The target was a phosphatase from Gammaproteobacteria.

Target sequence: MSARIEDSFNFRRVSPQLTTSGVVGAERLASLAEQGYRAVINLLPDSSEQAVAGEAQLVLQQGLTYHHLAVDFAQPSVADYERFCTLMDELGKARVHVHCAANYRVTAFYACYAKQRGLWSAEQAKAFIHDVWAPQGYPGWQAWFEALNEQVLIA

Starting nanobody sequence: QVQLQESGGGLEQPGGSLRLSCATSGVILSDYNTGWYRQAPGKQRELVATFASDGGRYYADFVEGRFTISRDNAKNTVYLQMNGLRPEDTAVYYCHAEKFDYRRDPAYPYWGQGTQVTVSS

Computed backbone of the complex, before any changes:
Amino acid sequence: MSARIEDSFNFRRVSPQLTTSGVVGAERLASLAEQGYRAVINLLPDSSEQAVAGEAQLVLQQGLTYHHLAVDFAQPSVADYERFCTLMDELGKARVHVHCAANYRVTAFYACYAKQRGLWSAEQAKAFIHDVWAPQGYPGWQAWFEALNEQVLIA
Amino acid sequence: QVQLQESGGGLEQPGGSLRLSCATSGVILSDYNTGWYRQAPGKQRELVATFASDGGRYYADFVEGRFTISRDNAKNTVYLQMNGLRPEDTAVYYCHAEKFDYRRDPAYPYWGQGTQVTVSS
């Protein structure tokens, strides 16, 4: 039985301070402080079949901060992305885990953020997304990348 | 229940060709986004090609026009025609399918057990 965050669905380690994944599960969420995490950003709406009941409480009771930025998978918005960027800037060097259901929303959001902040080239950002999924198959995501002028990341 | 079974892998010379097949059951294939991923030893799984439920086709940059994905809905089969094979194409190739519903969260994808492609150096 593993309670390690690394075993979460589609887990990716971006840096010592940043990890991303899909579904984490209640048991892994409850052990985050022991692994040195300070914050969680959750992009998964509570209405999702995959949402963990009481996730905020599980995270907050460990002394971590919890940031719920629900993103509609069918029609992601630029405003959601802008809020994500603000949070990432504010969290600085804190060890953060960012998750949704499958790491689809998260990889799209972080790749755009990393490219726009000069942390990654377009090639790195594109590869990070496509290691996990192909947004080209989803019209709402095609529109979202176009709205951000980031079509190169799905070309 | 959805089942995917890959076939068509094998050993080839550089420049050679292989055709991978993914036989599906338990689905109406046109309701699914489908595709091929590959995983070389010690590397993470990476996208090769997708065939969206609406007929759109997408290829990773490294494909460079060498591979073609296709779908035969009547036979419930997805294909990957691989031409111009290179040693770096050596990997286990996995078929995947996920039910397309643009209005809901994506379901967890279904994966086959994989088929080995080996291109000699």

All structures and binding outcomes described here were predicted by computation, and none was measured.

The first round swapped D to Y at position 105, in the nanobody's CDR3 (residues are numbered sequentially along each chain, not by an antibody scheme). The calculation disfavored it, and the starting sequence remained the working design. A small acid had given way to a bulky aromatic ring, but neither version could be placed reliably on the target, so no contact accounted for the difference.

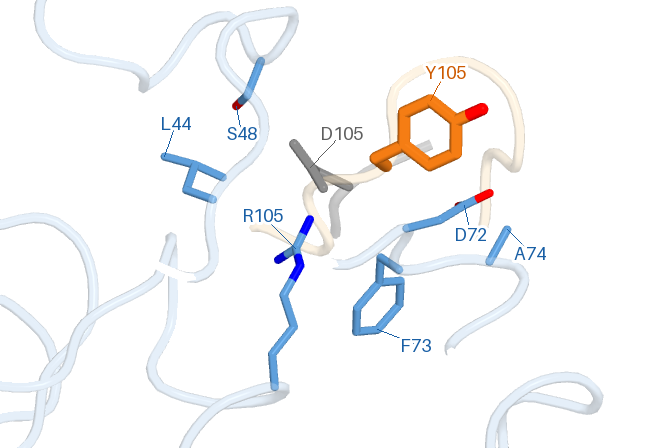
D to Y at position 105, with the old side chain in gray, the new one in orange and target residues, including S48, F73 and R105, in blue. Throughout, dashed lines are the polar contacts of just the one model drawn; the discussion ignores those that don't recur across predictions.

Next came Y to E at position 58, in CDR2. Predicted affinity was lower, and the tyrosine stayed. The swap traded a broad ring for a flexible, negatively charged side chain, although with the binding mode unsettled before and after, the cost could not be traced to any target residue.

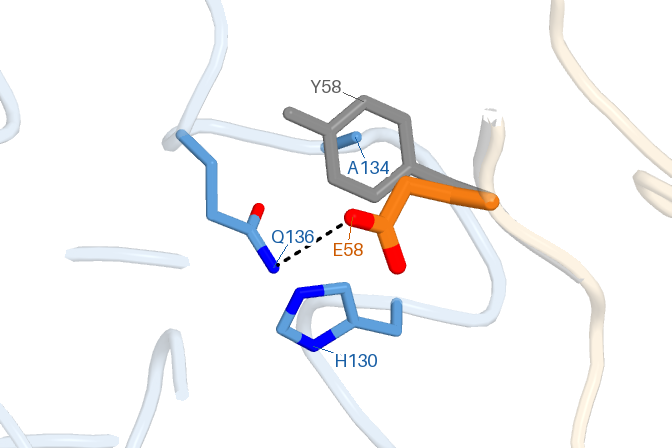
Y to E at position 58, with the old binder laid onto the new pose near target H130, A134 and Q136.

The third round tried Y to V at position 58, and this variant was also expected to be a weaker binder. Its placement was again uncertain. Since valine is uncharged, the result suggested that glutamate's charge had not been the whole problem, and that losing the tyrosine carried a cost of its own.

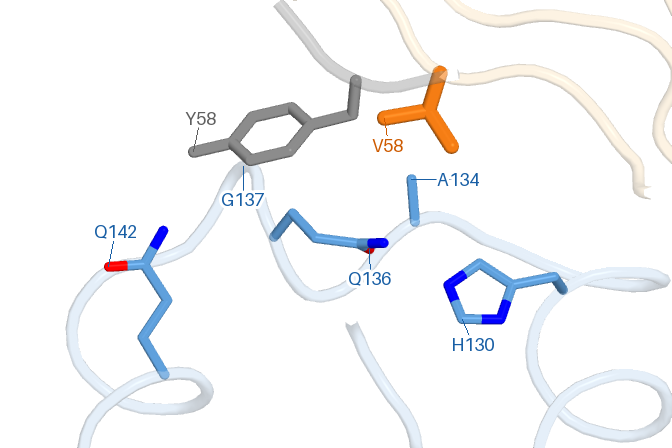
Y to V at position 58, shown with target H130, Q136 and Q142.

Two CDR3 swaps were then made together, E to M at position 98 and R to Y at position 104. The pair was disfavored by the calculation and set aside. Each replaced a charged side chain with a more hydrophobic one, but there was no dependable model of the complex, and their effects could not be separated.

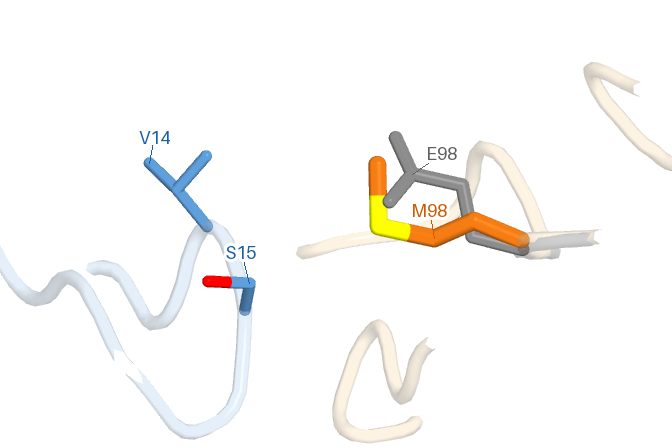
E to M at position 98, with the old binder laid onto the new pose near target V14 and S15.

With Y to I at position 58, predicted affinity was again lower than for the starting sequence. No clear binding mode emerged to explain it. Isoleucine offers more hydrocarbon than valine, so hydrophobic character alone seemed a poor substitute for tyrosine's ring and hydroxyl.

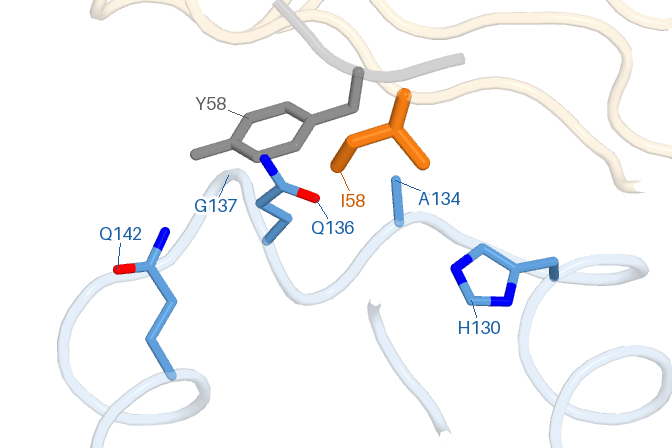
Y to I at position 58, shown with target H130, A134 and Q136.

The sixth round swapped P to V at position 106, in CDR3. The calculation strongly favored the change, and it entered the working design. The nanobody now took up a defined position on the target, yet V106 itself made no consistent contact, so the benefit was probably indirect. Proline restricts the backbone and lacks an amide hydrogen, and replacing it may have let the loop adopt a shape that fitted the target.

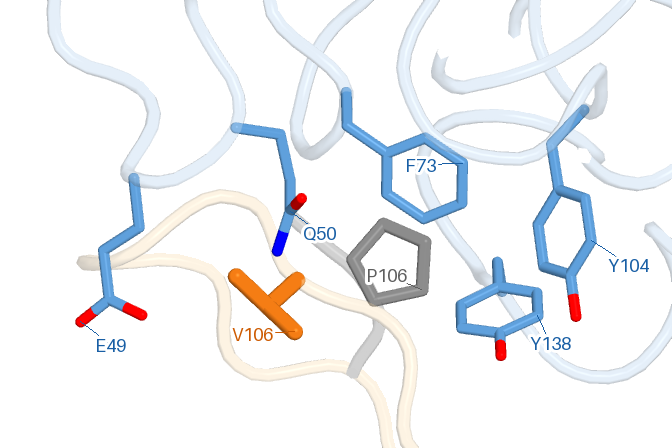
P to V at position 106, shown with target E49, Q50 and Y104.

The neighboring swap, A to L at position 107, gave a higher predicted affinity and was kept. Alanine had rested against target Y104, and leucine did the same, presumably covering more of the aromatic ring with its longer nonpolar side chain. The adjoining stretch of loop also engaged: the backbone of binder D105 gained a hydrogen bond to target S48, and binder V106 settled against target Q50.

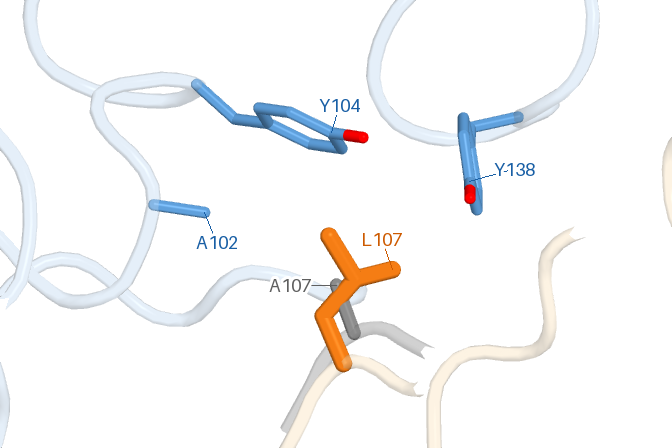
A to L at position 107, shown with target A102, Y104 and Y138.

Round eight tested Y to S at position 58, which was expected to bind more weakly than the working design. The tyrosine had lain against target Q136, hydrogen bonding to that residue's backbone and to target Q142. Serine still touched Q136 and formed a hydrogen bond with it, but lost the link to Q142. A hydroxyl on so short a side chain apparently could not span the same surface.

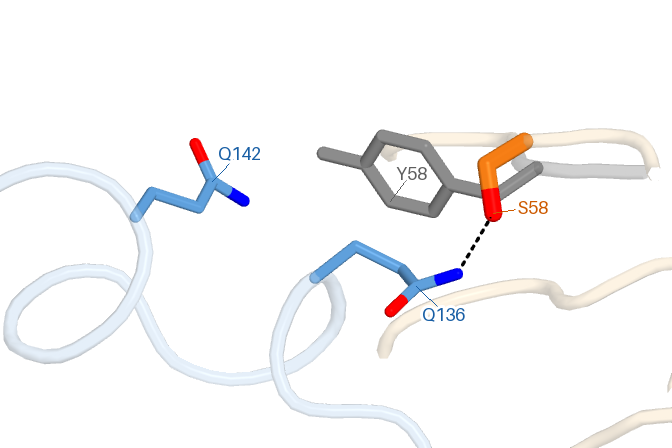
Y to S at position 58, shown with target Q136 and Q142.

The following round combined Y to F at position 102 with V to Y at position 106. Predicted affinity was much lower, and neither was retained. Binder Y102 had contacted target F73 and A74, whereas phenylalanine met only A74. Binder V106 had contacted target E49 and Q50, whereas tyrosine met only Q50. Both sites thus lost a partner, and the missing hydroxyl, the added bulk or both could have been responsible.

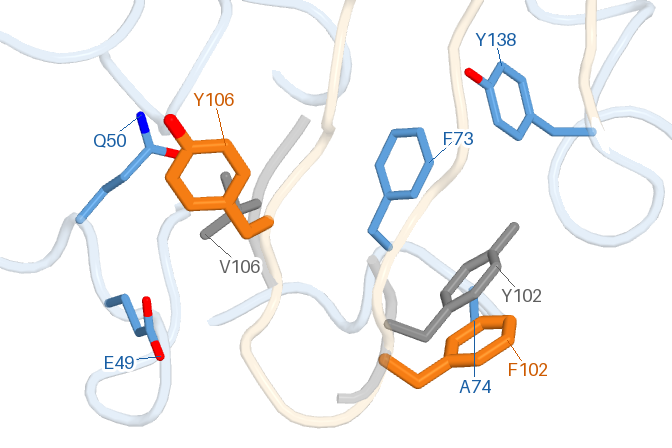
V to Y at position 106 and Y to F at position 102, shown with target E49, Q50, F73 and A74.

In CDR2, T to S at position 50 was paired with Y to R at position 58. This combination was heavily disfavored by the calculation. In the working design, binder T50 sat against target A134 while Y58 engaged target Q136 and Q142, but the variant could no longer be placed with any certainty. Removing both a methyl group and an aromatic ring may have left too little to seat this side of the nanobody.

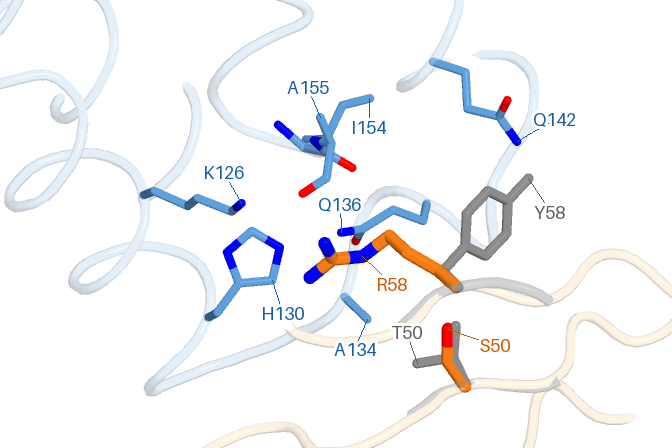
Y to R at position 58 and T to S at position 50, with the variant laid onto the earlier pose near target A134, Q136 and Q142.

Round eleven swapped F to W at position 100, in CDR3. The variant was expected to be a stronger binder and became the working design. Phenylalanine had touched only target F73, while tryptophan kept that contact and reached target A102, Y104 and Y138 as well. The larger indole appeared to fill this mostly aromatic patch more completely. Elsewhere, binder Y58 gained contact with target H130, and binder D105 formed a hydrogen bond to target S48.

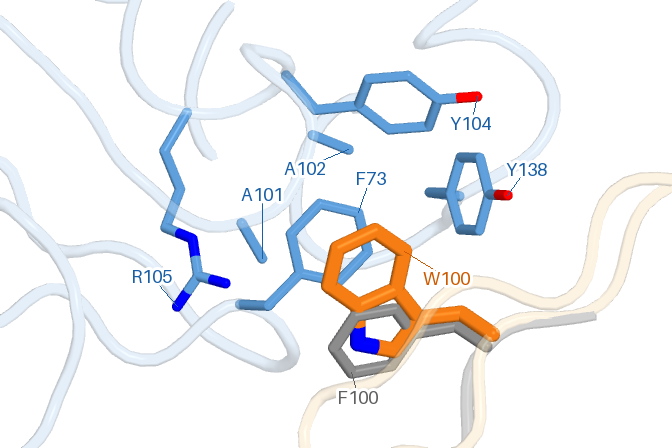
F to W at position 100, shown with target F73, A102, Y104 and Y138.

A swap in CDR1, N to I at position 33, lowered the predicted affinity and was dropped. Asparagine had lain against target G137 and hydrogen bonded to its backbone. Isoleucine touched both G137 and target Y138, but its side chain could form no such bond. The added nonpolar contact seemingly did not repay the loss of a well-placed polar one.

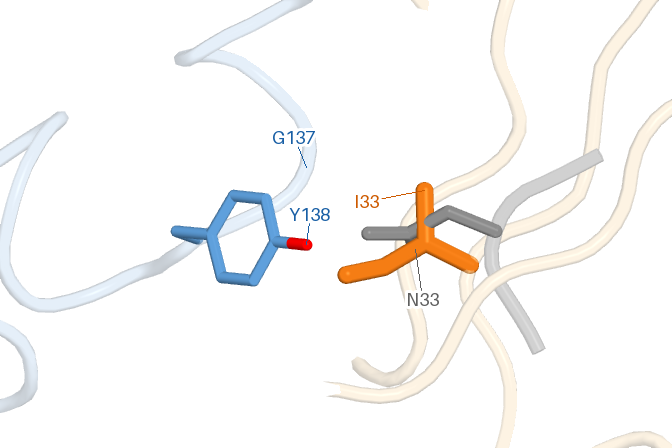
N to I at position 33, shown with target G137 and Y138.

The next round introduced S to T at position 53 and P to E at position 109. The calculation favored the pair, and both were carried forward. The contacts explained little. Position 53, in CDR2, had no lasting partner with either side chain, and in CDR3, E109 only grazed target F9 where proline had made no regular contact. An effect on loop shape was plausible, but neither swap could be credited alone.

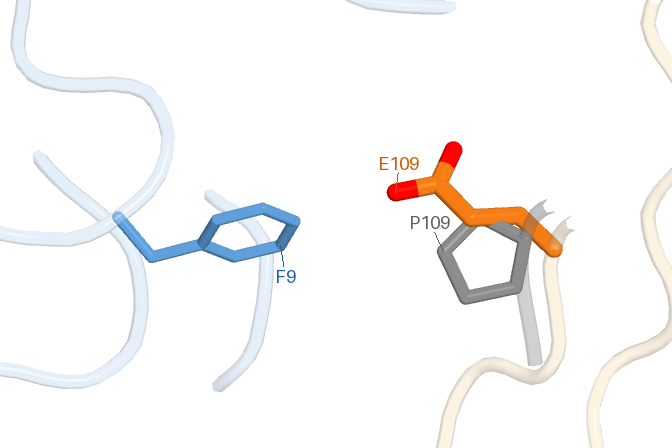
P to E at position 109, shown with target F9.

Round fourteen made the swap L to V at position 107. Predicted affinity fell sharply, so leucine stayed. Valine still met target Y104, but the wider interface changed. Binder Y58 lost target K126 and H130, and binder R45 came close to target R12, another positive charge. New contacts of binder Q44 with target D131 and binder E98 with target Y138 evidently did not compensate. The shorter side chain may have altered how the whole nanobody sat.

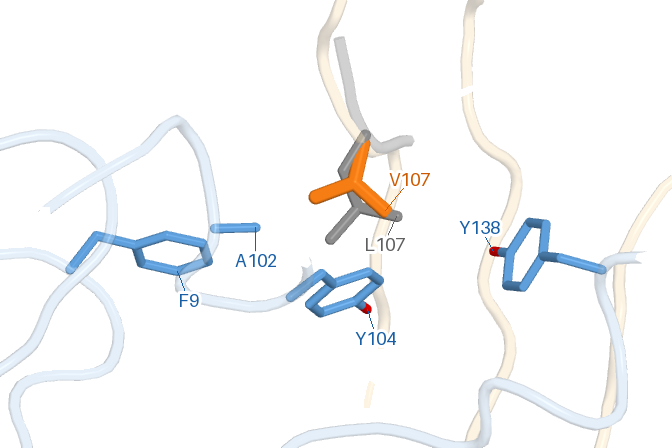
L to V at position 107, shown with target F9, A102, Y104 and Y138.

Y to R at position 58 was then tried alongside Y to L at position 102, and the result was expected to be a far weaker binder. Binder Y58 had by now spread across target K126, H130, Q136 and A155, of which arginine kept only Q136. Its positive charge may also have been unwelcome near K126. Leucine at 102 held target A74 but lost F73, as phenylalanine had. How the penalty divided between the swaps was unknown.

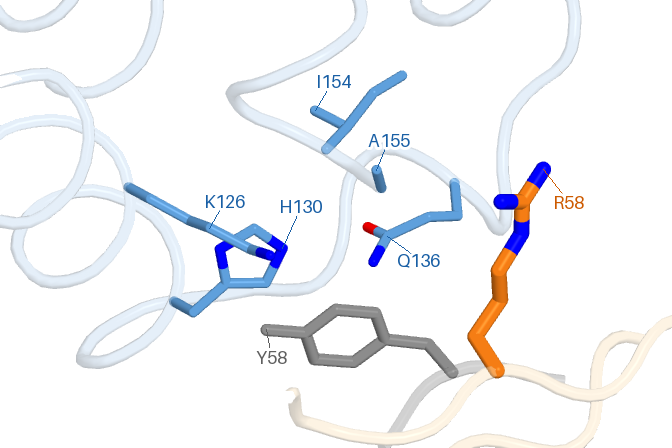
Y to R at position 58, shown with target K126, H130, Q136 and A155.

Round sixteen swapped D to Y at position 54, in CDR2, a change strongly disfavored by the calculation. Aspartate had only brushed target Q142. Tyrosine lay against target A134 instead, but the nanobody shifted, and binder Y58 parted from target K126, H130 and A155. The new contact appeared to come at the expense of a more valuable arrangement.

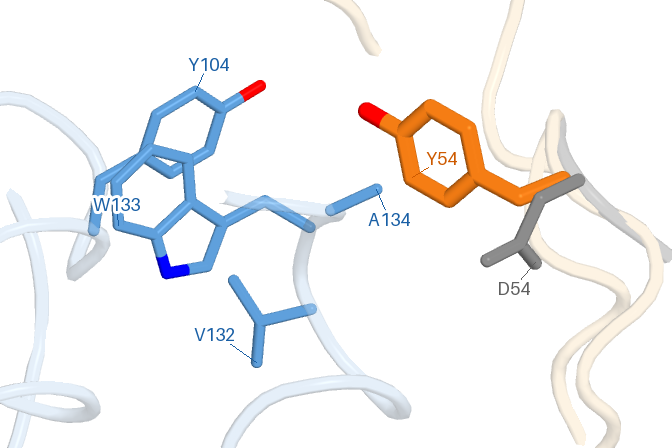
D to Y at position 54, with the old binder laid onto the new pose near target Y104, W133 and A134.

The best design overall was the one reached in round thirteen, with a predicted affinity far higher than that of the start. It carried S to T at position 53, F to W at position 100, P to V at position 106, A to L at position 107 and P to E at position 109.

Final sequence: QVQLQESGGGLEQPGGSLRLSCATSGVILSDYNTGWYRQAPGKQRELVATFATDGGRYYADFVEGRFTISRDNAKNTVYLQMNGLRPEDTAVYYCHAEKWDYRRDVLYEYWGQGTQVTVSS

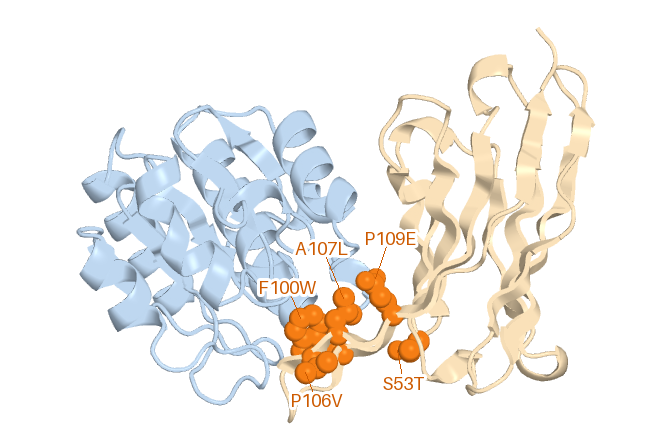
The final complex, with the target in pale blue, the binder in pale orange and the side chains that differ from the start as orange spheres.

In this confidently modelled complex, the predictions favored large aromatic and nonpolar CDR3 side chains against the target's aromatic patch. Tryptophan at 100 covered target F73, A101, A102, Y104 and Y138, tyrosine at 102 met target F73 and A74, and leucine at 107 rested on target Y104. At 106, beside target E49, valine was much preferred to proline.

Polar partners surrounded that core. Binder E98 hydrogen bonded to target Y104 and Y138, and binder N33 to the backbone of target G137. Binder R104 held target E49 through a salt bridge and a backbone hydrogen bond, while binder D105 paired with target R105 and hydrogen bonded to target S48. Outside CDR3, tyrosine at 58 spanned target K126, H130, Q136 and A155 and was preferred to every replacement tried. Framework D61, which was never varied, formed a salt bridge with target K126.

The predictions argued against shortening the side chain at 107, giving up the tyrosine at 58, removing the amide at 33 or the acid at 105, and placing a bulky ring at 54. Replacements at 50, 98, 102 and 104 were disfavored only in pairs, so the case for those residues was less direct. Added bulk was favored where it extended contact with the aromatic patch and left the surrounding interactions in place.